# Tuning a minibinder against a ChrR-like cupin protein

The target is a ChrR-like cupin domain-containing protein from unclassified Candidatus Rokubacteria: MTDTPPSLFVDVAGRPWQERRPGIHWKVLWEEGDRRAVLMRYAPGAAIPRHRHLGDEQIFVLEGSVTDDTGTCTRGNYARRPPGCVHAVVSPGGALVLAIMTGGTEPVETVARDARHR

The starting design is a 65-residue minibinder: MSAVERLVERVVRRYFPEEDYEYDYLRAGDRLFVFVYLRGSNPEDPNQLIFNVNDPDDVRIIPAR

In silico complex, binder last:
């Protein structure tokens, strides 16, 4: 019996991709309570619709890029979505992204509006 | 309303002429990625339209599931 938690080593290549949404797949690397790390793969043009982050999300882009209304995170770069962040995300050319997150996301509620453009 | 926003609104209304909806969009270069949220639908699964600002008649549609 160990008195300290051991390192976790994950064979990422051996895990199957699971579809998260159209064009987006992921592998859960570890999960503990409301915290997790995932490897996400975006096909070209894949997107996540508008959502609010309930906790923190940190991403590191391994390949390609992801874009929201405030910027683009490219290969070798990092972005943070703090709690309360609201955005949609797209990957025009596709991407491979390590994401570490606490809590989850929720959709931003919408209601019917004036028919001129809603 | 910007010229791009007018274009997006025109394209969305072409595909949803009689529906109540909200939409938002992202632009990356010349490509527009549009999310269309129909009234009463699952907001996690909107309809999506993808097109080039220079070729708005060629639209890729990813319908809600």
């Amino acid at each position: 019996m160990t008195d300290t938690p051991p390192s976790l080593f994950v064979d990422v290549a051996g895990r199957p991709w699971q579809e998260r949404r159209p064009g987006i797949h992921w592998k859960v690397l570890w999960e503990e309570g409301d915290r997790r790390a995932v490897l996400m793969r975006y096909a070209p043009g894949a997107a996540i619709p508008r959502h609010r982050h309930l906790g923190d999300e940190q991403i590191f882009v391994l390949e390609g890029s992801v874009t929201d209304d405030t910027g683009t995170c490219t290969r070798g770069n990092y972005a943070r979505r703090p709690p309360g962040c609201v955005h949609a995300v797209v990957s025009p050319g596709g991407a491979l992204v390590l994401a570490i997150m606490t809590g989850g996301t929720e959709p931003v509620e919408t209601v019917a509006r004036d028919a001129r453009h809603r | 309303m910007s010229a791009v926003e007018r274009l997006v609104e025109r394209v969305v209304r072409r595909y949803f002429p009689e529906e109540d909806y909200e939409y938002d969009y992202l632009r990356a270069g010349d490509r527009l990625f549009v999310f269309v949220y129909l009234r009463g639908s699952n907001p996690e699964d909107p309809n999506q339209l993808i097109f080039n600002v220079n070729d708005p008649d060629d639209v890729r549609i990813i319908p809600a599931r």

The binder lays two strands across a patch formed by target Ala47, Ile48, Pro49, Ala88, Val90 and Pro92. The site also includes target Arg50, Asp68 and Asp69, and the target's arginine-rich tail, from Pro107 to Arg118. Below, residues belong to the binder unless marked as the target's.

All structures and outcomes here are computed from predicted models of the interface, not measured. Each round modifies the best design so far, called the reference, and is compared with it.

## Round 1: Positions 20, 22 and 26

This round changes aspartate 20 to phenylalanine, glutamate 22 to tryptophan and leucine 26 to histidine. Asp20 has no stable partner and Glu22 grazes target Thr110, while Leu26, on the first strand, rests against target Asp68, Asp69, Ala88, Val89 and Val90.

The variant is predicted to bind far more weakly and cannot be placed reliably. Putting a polar ring in Leu26's snug position is the likeliest cause, though that change is not isolated.

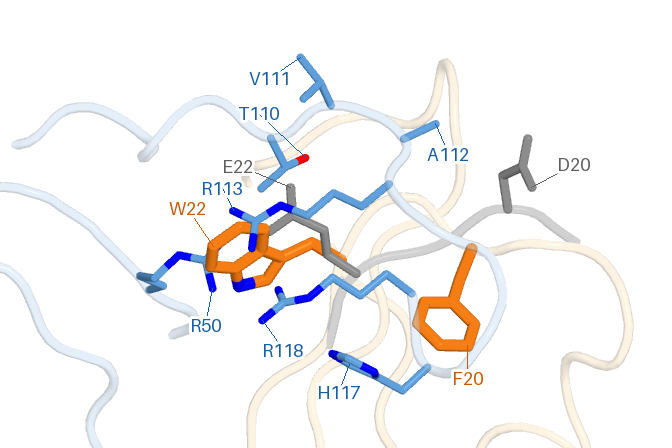
Glutamate 22 to tryptophan and aspartate 20 to phenylalanine, overlaid on the reference pose near target Thr110 and His117, with old side chains gray, new ones orange and target residues blue. The close-ups each come from a single predicted structure, whose polar contacts are dashed; the discussion ignores those that don't recur across predictions.

## Round 2: Positions 22 and 48

The changes are glutamate 22 to arginine and glutamine 48 to tyrosine. Glu22 brushes target Thr110, and Gln48, on the third strand, just reaches target Arg21 and Ala47.

This pair is predicted to bind more weakly. Arg22 forms a salt bridge with target Asp114, but Tyr48 finds no partner and the binder shifts, losing hydrogen bonds from Arg31 and Tyr37 to the target backbone. The new ion pair apparently cannot pay for the rearrangement.

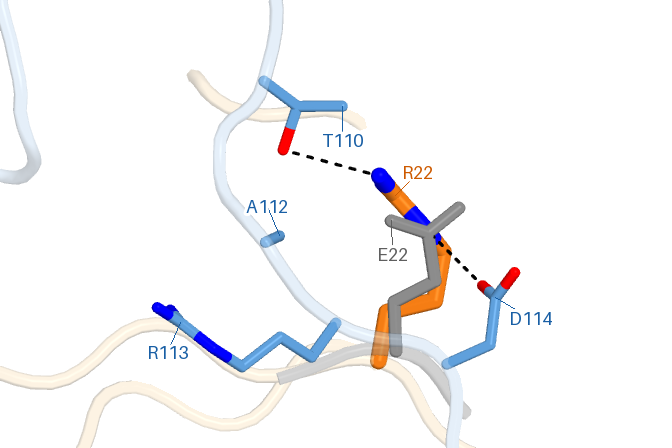
Glutamate 22 to arginine near target Ala112 and Asp114, with the old binder overlaid on the new pose.

## Round 3: Positions 21 and 46

Next come tyrosine 21 to arginine and proline 46 to glutamine. Tyr21 has no lasting target contact, while Pro46 sits in a loop against target Pro49.

The design is predicted to bind much more weakly, with no dependable docking arrangement. Proline offers both a nonpolar surface and a restrained backbone, so losing it may loosen the loop. Arg21 could also be unwelcome near the target's basic tail.

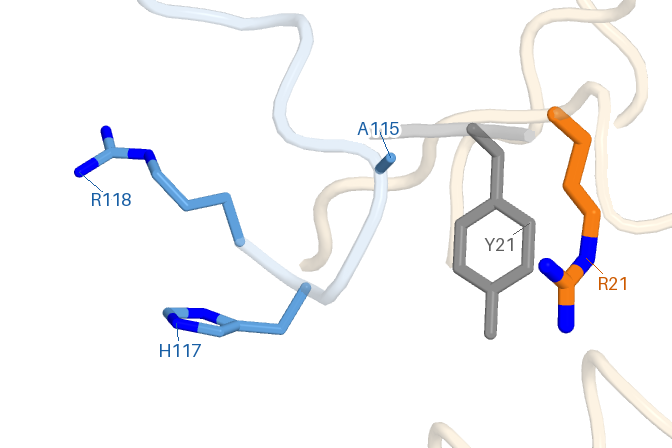
Tyrosine 21 to arginine, shown with target Ala115, His117 and Arg118.

## Round 4: Positions 9 and 21

Glutamate 9 to tyrosine is paired with tyrosine 21 to serine. Glu9, on the helix, lightly touches target His117, and Tyr21 has no steady partner.

The resulting binder is predicted to bind more weakly. Neither new residue engages the target, and Tyr37 lets go of target Pro49 and Arg50. Serine may support the first strand less well than an aromatic residue does, but the contacts do not settle this.

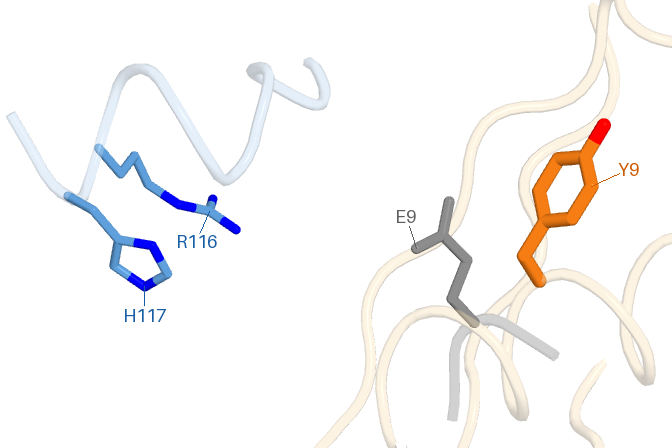
Glutamate 9 to tyrosine, shown with target Arg116 and His117.

## Round 5: Positions 22 and 65

Here the changes are glutamate 22 to tryptophan and arginine 65 to isoleucine. The old residues only skim target Thr110 and Pro22, respectively.

Predicted binding is about the same, so the reference stays. Trp22 grazes target Arg113 and Ile65 makes no stable contact. Arg60 and Ile62 pick up contacts while Tyr37 loses some, perhaps an even trade. A large ring seems to add little when it hardly meets the target.

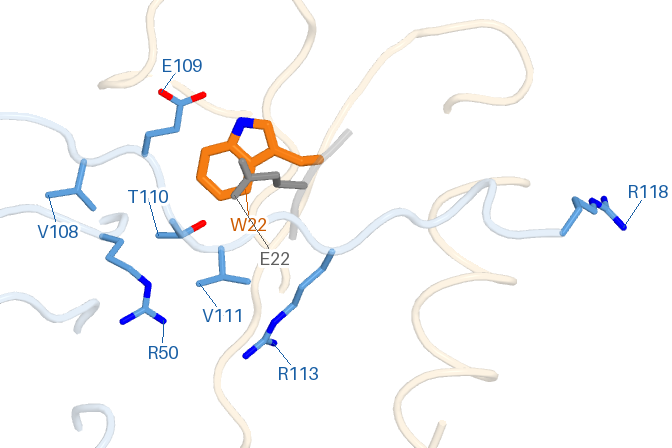
Glutamate 22 to tryptophan, shown with target Thr110, Val111 and Arg113.

## Round 6: Positions 31 and 35

On the second strand, the changes are arginine 31 to tryptophan and phenylalanine 35 to leucine. Arg31 hydrogen-bonds to the backbone of target Pro92, and Phe35 covers target Ala47, Ile48, Pro49 and Ala88.

This variant is predicted to bind more weakly. Trp31 loses the hydrogen bond, and Leu35 reaches only target Ala47. Leucine is probably too small to span the patch, although either change could contribute.

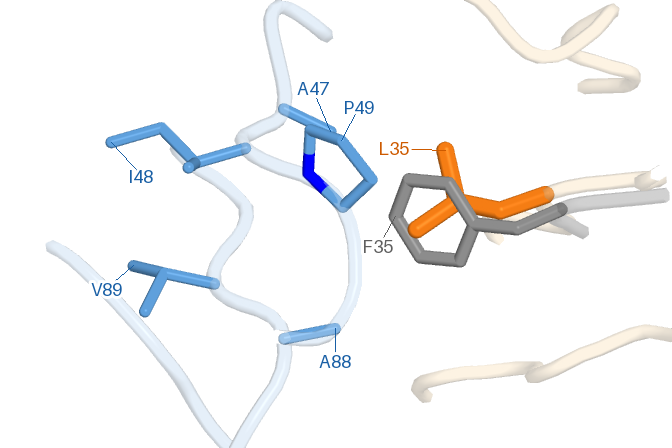
Phenylalanine 35 to leucine, shown with target Ala47, Ile48, Pro49 and Ala88.

## Round 7: Positions 9 and 13

The helix receives glutamate 9 to tyrosine and arginine 13 to glutamate. Glu9 brushes target His117, and Arg13 brushes target Ala115 and Arg118.

Binding is predicted to be essentially unchanged, and neither change is kept. Both new side chains lack steady target contacts, suggesting that the original light touches matter little.

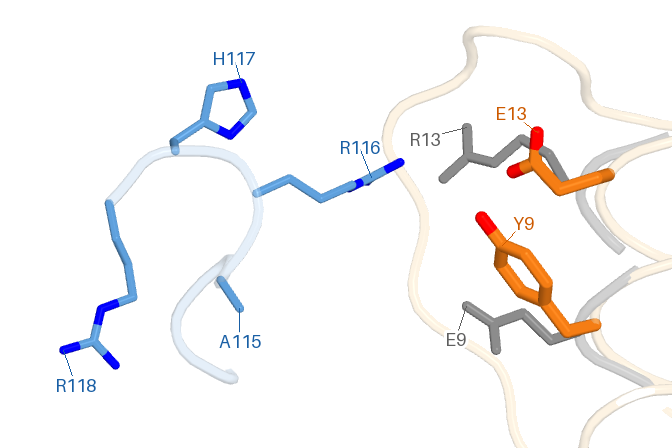
Glutamate 9 to tyrosine and arginine 13 to glutamate, shown with target Ala115 through Arg118.

## Round 8: Positions 35 and 65

This round tries phenylalanine 35 to histidine and arginine 65 to valine. Phe35 lies on the nonpolar patch around target Pro49, while Arg65 only grazes target Pro22.

The binder is predicted to bind far more weakly, and no trustworthy pose emerges. Since losing Arg65 is tolerated in round 5, suspicion falls on His35, whose smaller, more polar ring is a poor match for a hydrophobic surface.

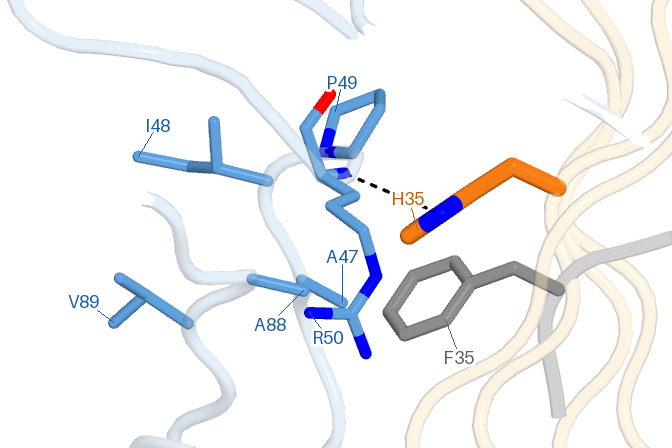
Phenylalanine 35 to histidine, shown with target Ala47, Pro49 and Ala88.

## Round 9: Positions 33 and 37

The changes are phenylalanine 33 to asparagine and tyrosine 37 to phenylalanine. Phe33 touches target Val90 and Pro92. Tyr37 touches target Pro49 and Thr110 and hydrogen-bonds to the backbone of target Arg50.

Predicted binding holds level, leaving the reference in place. Asn33 meets target Ala47 and Val90 and hydrogen-bonds to the backbone of target Gly45. That may offset the losses at Phe37, which lacks the hydroxyl and keeps only target Thr110.

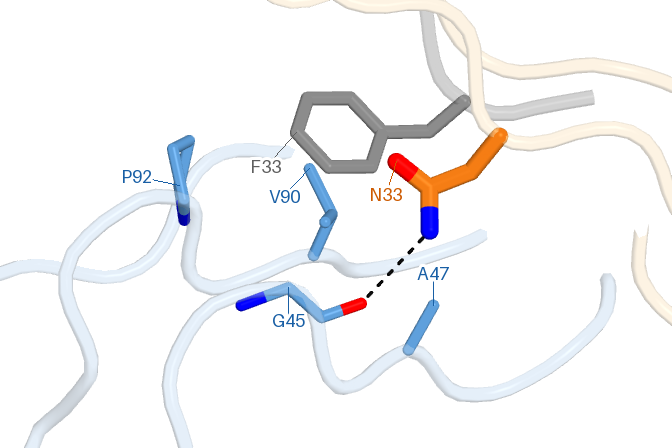
Phenylalanine 33 to asparagine, shown with target Gly45, Ala47, Val90 and Pro92.

## Round 10: Positions 24, 31 and 33

This variant combines aspartate 24 to glutamate, arginine 31 to tyrosine and phenylalanine 33 to leucine. Asp24 forms a salt bridge with target Arg50, and the other two both contact target Pro92.

It is predicted to bind much more weakly, and its placement is uncertain. Glutamate keeps the charge, but its extra length may spoil the salt bridge. The second-strand changes could share the blame.

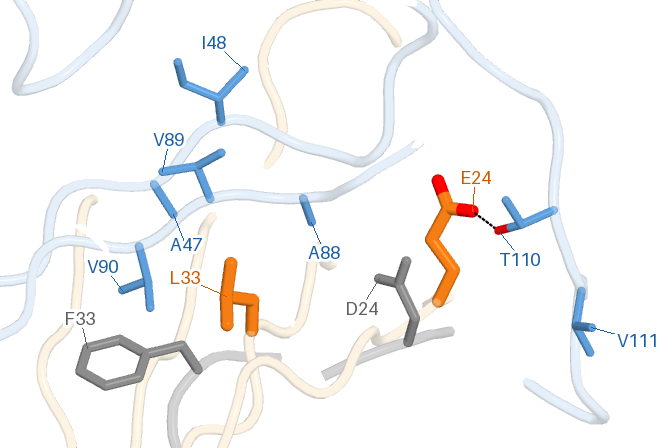
Phenylalanine 33 to leucine and aspartate 24 to glutamate, shown with target Ala47, Val90 and Thr110.

## Round 11: Positions 26 and 27

Leucine 26 to phenylalanine comes with arginine 27 to asparagine. Leu26 nestles against target Asp68, Asp69 and Ala88 through Val90, while Arg27 skims target Thr67.

The design is predicted to bind far more weakly, without a convincing pose. Phenylalanine is still hydrophobic, so shape may be the problem: a rigid ring may not fit where branched leucine does. An effect of Asn27 cannot be excluded.

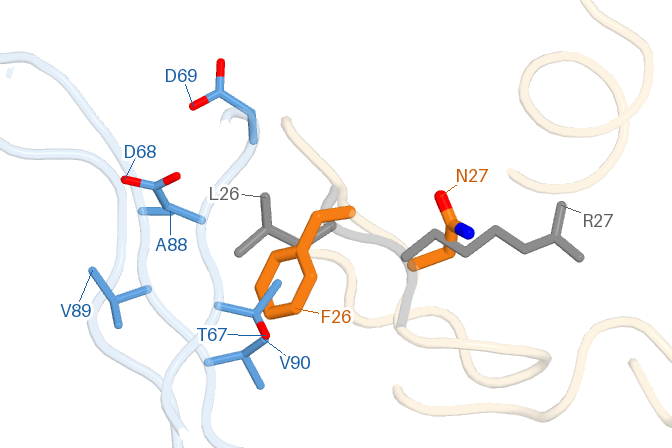
Leucine 26 to phenylalanine and arginine 27 to asparagine, overlaid on the reference pose beside target Thr67, Asp68 and Val90.

## Round 12: Positions 9 and 22

The changes are glutamate 9 to tryptophan and glutamate 22 to arginine. The two glutamates make only glancing contact with target His117 and Thr110, respectively.

This variant is predicted to bind more tightly and becomes the reference. Arg22 lies against target Arg113, and Trp9 brushes target Ala115 and His117. Tyr21 and Tyr23 gain backbone-to-backbone hydrogen bonds with target Ala115 and Arg113, respectively. This strand-like pairing with the tail plausibly outweighs Tyr37's lost contacts. Arg22 also appears in the less favorable round 2, so its company matters.

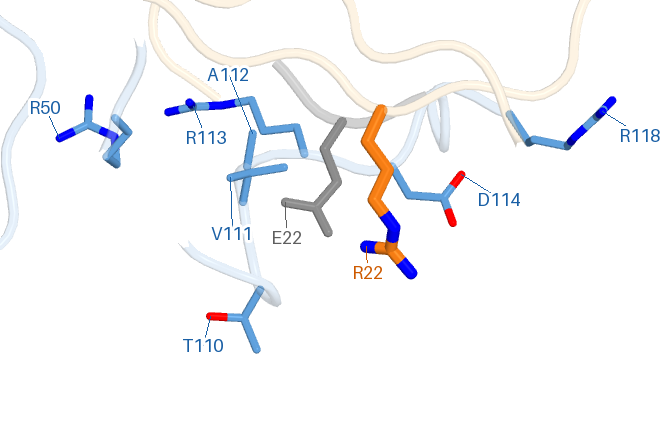
Glutamate 22 to arginine, shown with target Thr110, Arg113 and Asp114.

## Round 13: Positions 21, 22 and 23

Three neighbors change: tyrosine 21 to glutamate, arginine 22 to proline and tyrosine 23 to aspartate. Together, the old residues hold target Arg113 and Ala115.

The result is predicted to bind more weakly. All three positions disengage, the pose moves, and Glu5 loses its salt bridge to target Arg113. Acidic residues might seem suited to a basic tail, but proline and aspartate are poor strand formers and probably disrupt the backbone pairing.

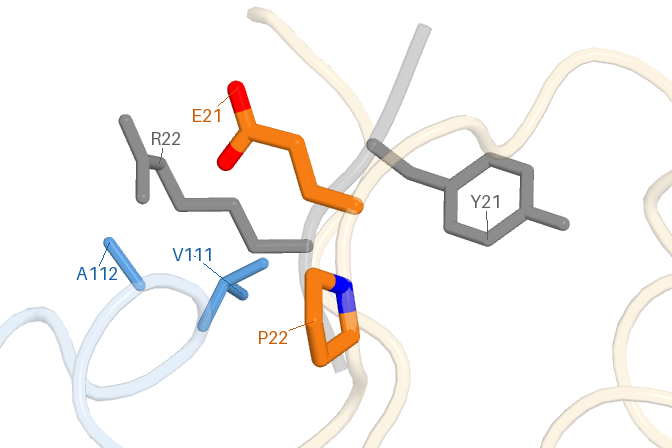
Arginine 22 to proline and tyrosine 21 to glutamate near target Val111 and Ala112, with the old binder overlaid on the new pose.

## Round 14: Positions 21, 35 and 44

This round tries tyrosine 21 to phenylalanine, phenylalanine 35 to tryptophan and glutamate 44 to glutamine. Tyr21 pairs with target Ala115, Phe35 covers the patch around target Pro49, and Glu44 contacts target Arg21 and Pro107.

Predicted binding is comparable, so the reference stands. Phe21 and Gln44 preserve the old contacts, as expected for hydrogen bonds made through the backbone. Trp35 additionally reaches target Val90, while Leu26 loses target Val89, possibly cancelling the gain.

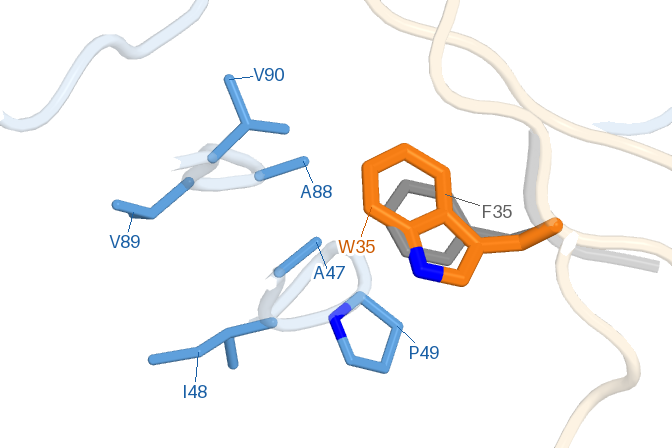
Phenylalanine 35 to tryptophan, shown with target Ala47, Pro49, Ala88 and Val90.

## Round 15: Positions 9, 26 and 44

The changes are tryptophan 9 to histidine, leucine 26 to aspartate and glutamate 44 to aspartate. Trp9 grazes the target's tail, Leu26 sits against target Asp68, Asp69 and Ala88 through Val90, and Glu44 meets target Arg21 and Pro107.

This design is predicted to bind far more weakly and has no reliable pose. Asp26 is the main suspect, since it removes nonpolar packing and brings a negative charge beside two target aspartates.

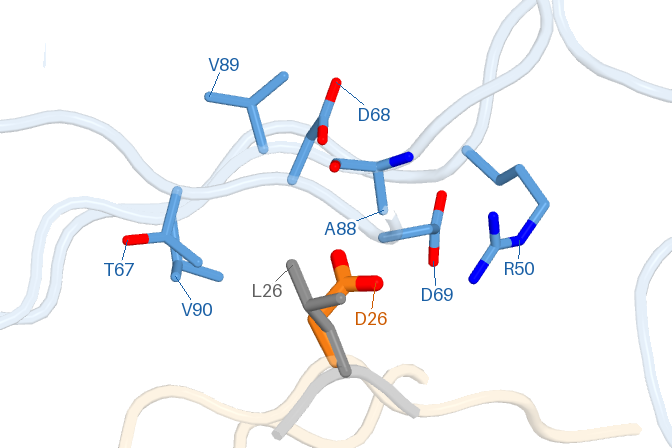
Leucine 26 to aspartate, overlaid on the reference pose beside target Asp68, Asp69 and Val90.

## Round 16: Positions 24 and 46

Aspartate 24 to tyrosine is combined with proline 46 to asparagine. Asp24 forms its salt bridge with target Arg50 and touches target Ala112, while Pro46 rests on target Pro49.

The pair is predicted to bind much more weakly, leaving the complex poorly defined. Tyrosine cannot replace the charge, nor asparagine the proline ring. Either loss could be responsible, echoing rounds 3 and 10.

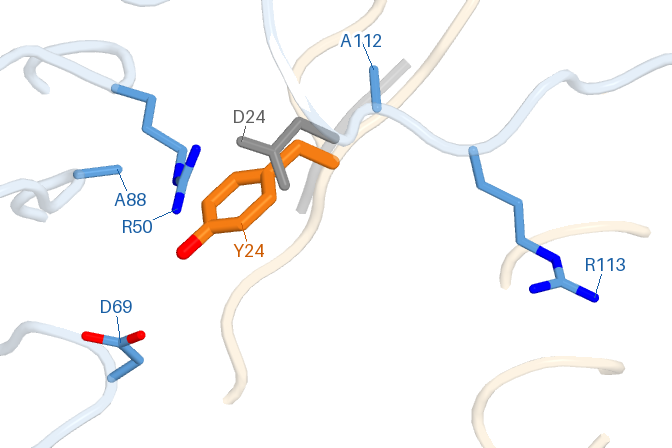
Aspartate 24 to tyrosine, shown with target Arg50, Asp69 and Ala112.

## Round 17: Positions 9 and 60

Next are tryptophan 9 to glutamate and arginine 60 to glutamate. Trp9 lightly touches target Ala115 and His117, and Arg60, on the fourth strand, skims target Pro44 and Gly45.

There is no clear change in predicted binding, and the reference is retained. Glu9 grazes target Arg113, Glu60 has no stable partner, and Arg13 and Asp20 gain hydrogen bonds to the tail's backbone. Trp9 therefore seems dispensable for maintaining the gain from round 12.

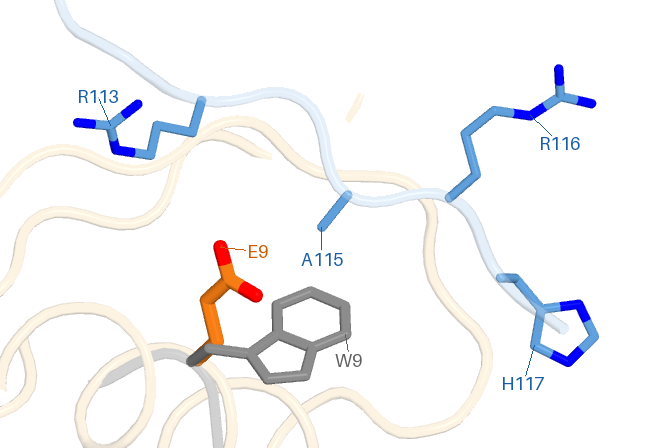
Tryptophan 9 to glutamate, shown with target Arg113, Ala115 and His117.

## Round 18: Positions 19 and 35

This round pairs glutamate 19 to aspartate with phenylalanine 35 to tryptophan. The binder's Glu19 sits in a loop without a steady partner, and Phe35 covers target Ala47, Ile48, Pro49 and Ala88.

The variant is predicted to bind more tightly, and both changes enter the reference. Asp19 contacts target Arg116, whose charge complements its own, and Trp35 extends to target Val90. Because Trp35 makes the same contacts in round 14 without a net benefit, Asp19 or the combination may be what helps.

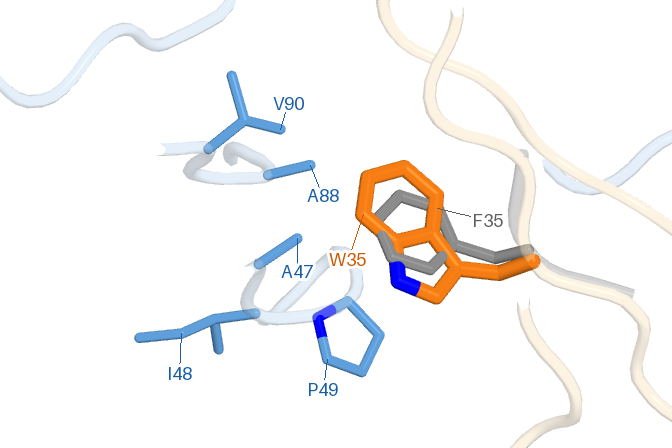
Phenylalanine 35 to tryptophan, shown with target Ile48, Pro49, Ala88 and Val90.

## Round 19: Positions 21, 31 and 38

The changes are tyrosine 21 to phenylalanine, arginine 31 to threonine and leucine 38 to proline. Tyr21 pairs with target Ala115, Arg31 now only brushes target Gly45 and Pro92, and Leu38 has no stable target contact.

This design is predicted to bind more tightly and becomes the reference. Phe21 keeps the pairing, while Thr31 and Pro38 do not engage the target. Arg22 moves from target Arg113 to Asp114, a better charge match, although Arg39 approaches the like-charged target Arg116. The effect is probably indirect, and the contacts do not reveal which change causes it.

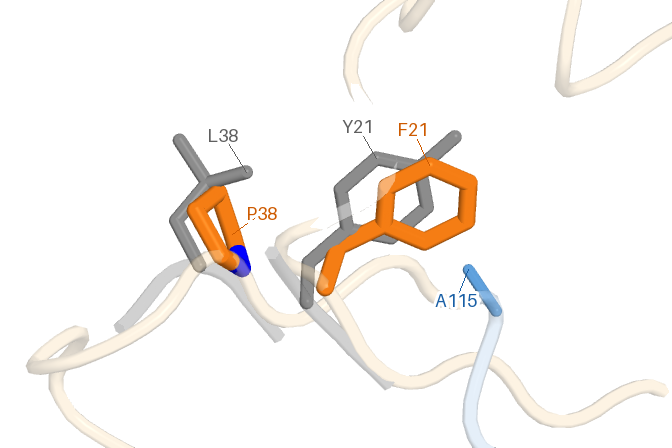
Tyrosine 21 to phenylalanine and leucine 38 to proline, shown with target Ala115.

## What this target wants from a binder

The best design overall comes from round 19: MSAVERLVWRVVRRYFPEDDFRYDYLRAGDTLFVWVYPRGSNPEDPNQLIFNVNDPDDVRIIPAR

It carries Trp9, Asp19, Phe21, Arg22, Thr31, Trp35 and Pro38, and is predicted to bind far more tightly than the starting design, with a confidently modelled interface.

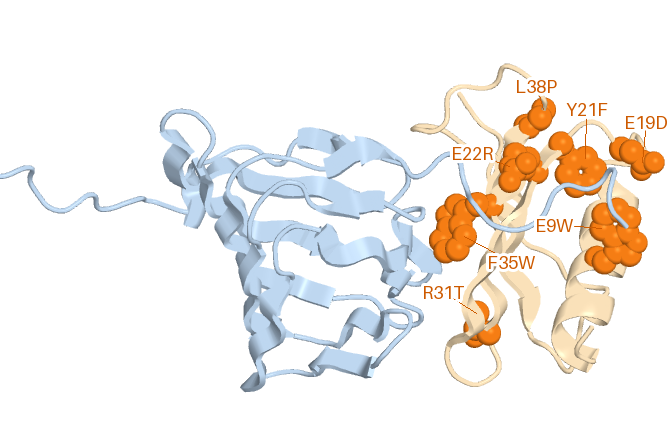
The final complex, with the target pale blue, the binder pale orange and side chains that differ from the start as orange spheres.

The predictions favor a well-fitted hydrophobic center: leucine at position 26 against target Ala88 and Val90, and phenylalanine or tryptophan at 35 over target Ala47 through Pro49. They also favor keeping Asp24 opposite target Arg50 and Pro46 against target Pro49, although all of this evidence comes from combined changes.

Along the target's tail, the preferred designs pair positions 21 to 23 with the backbone of target Arg113 and Ala115. Aromatic residues flank Arg22, which ends up in a salt bridge with target Asp114, while acidic Glu5 and Asp19 meet target Arg113 and Arg116. Positions 9, 13, 33, 37, 60 and 65 appear more forgiving.

The changes to avoid, on these predictions, are polar or aromatic residues at 26, smaller or more polar ones at 35, longer side chains at 24, loss of Pro46, and strand-breaking residues at 21 to 23.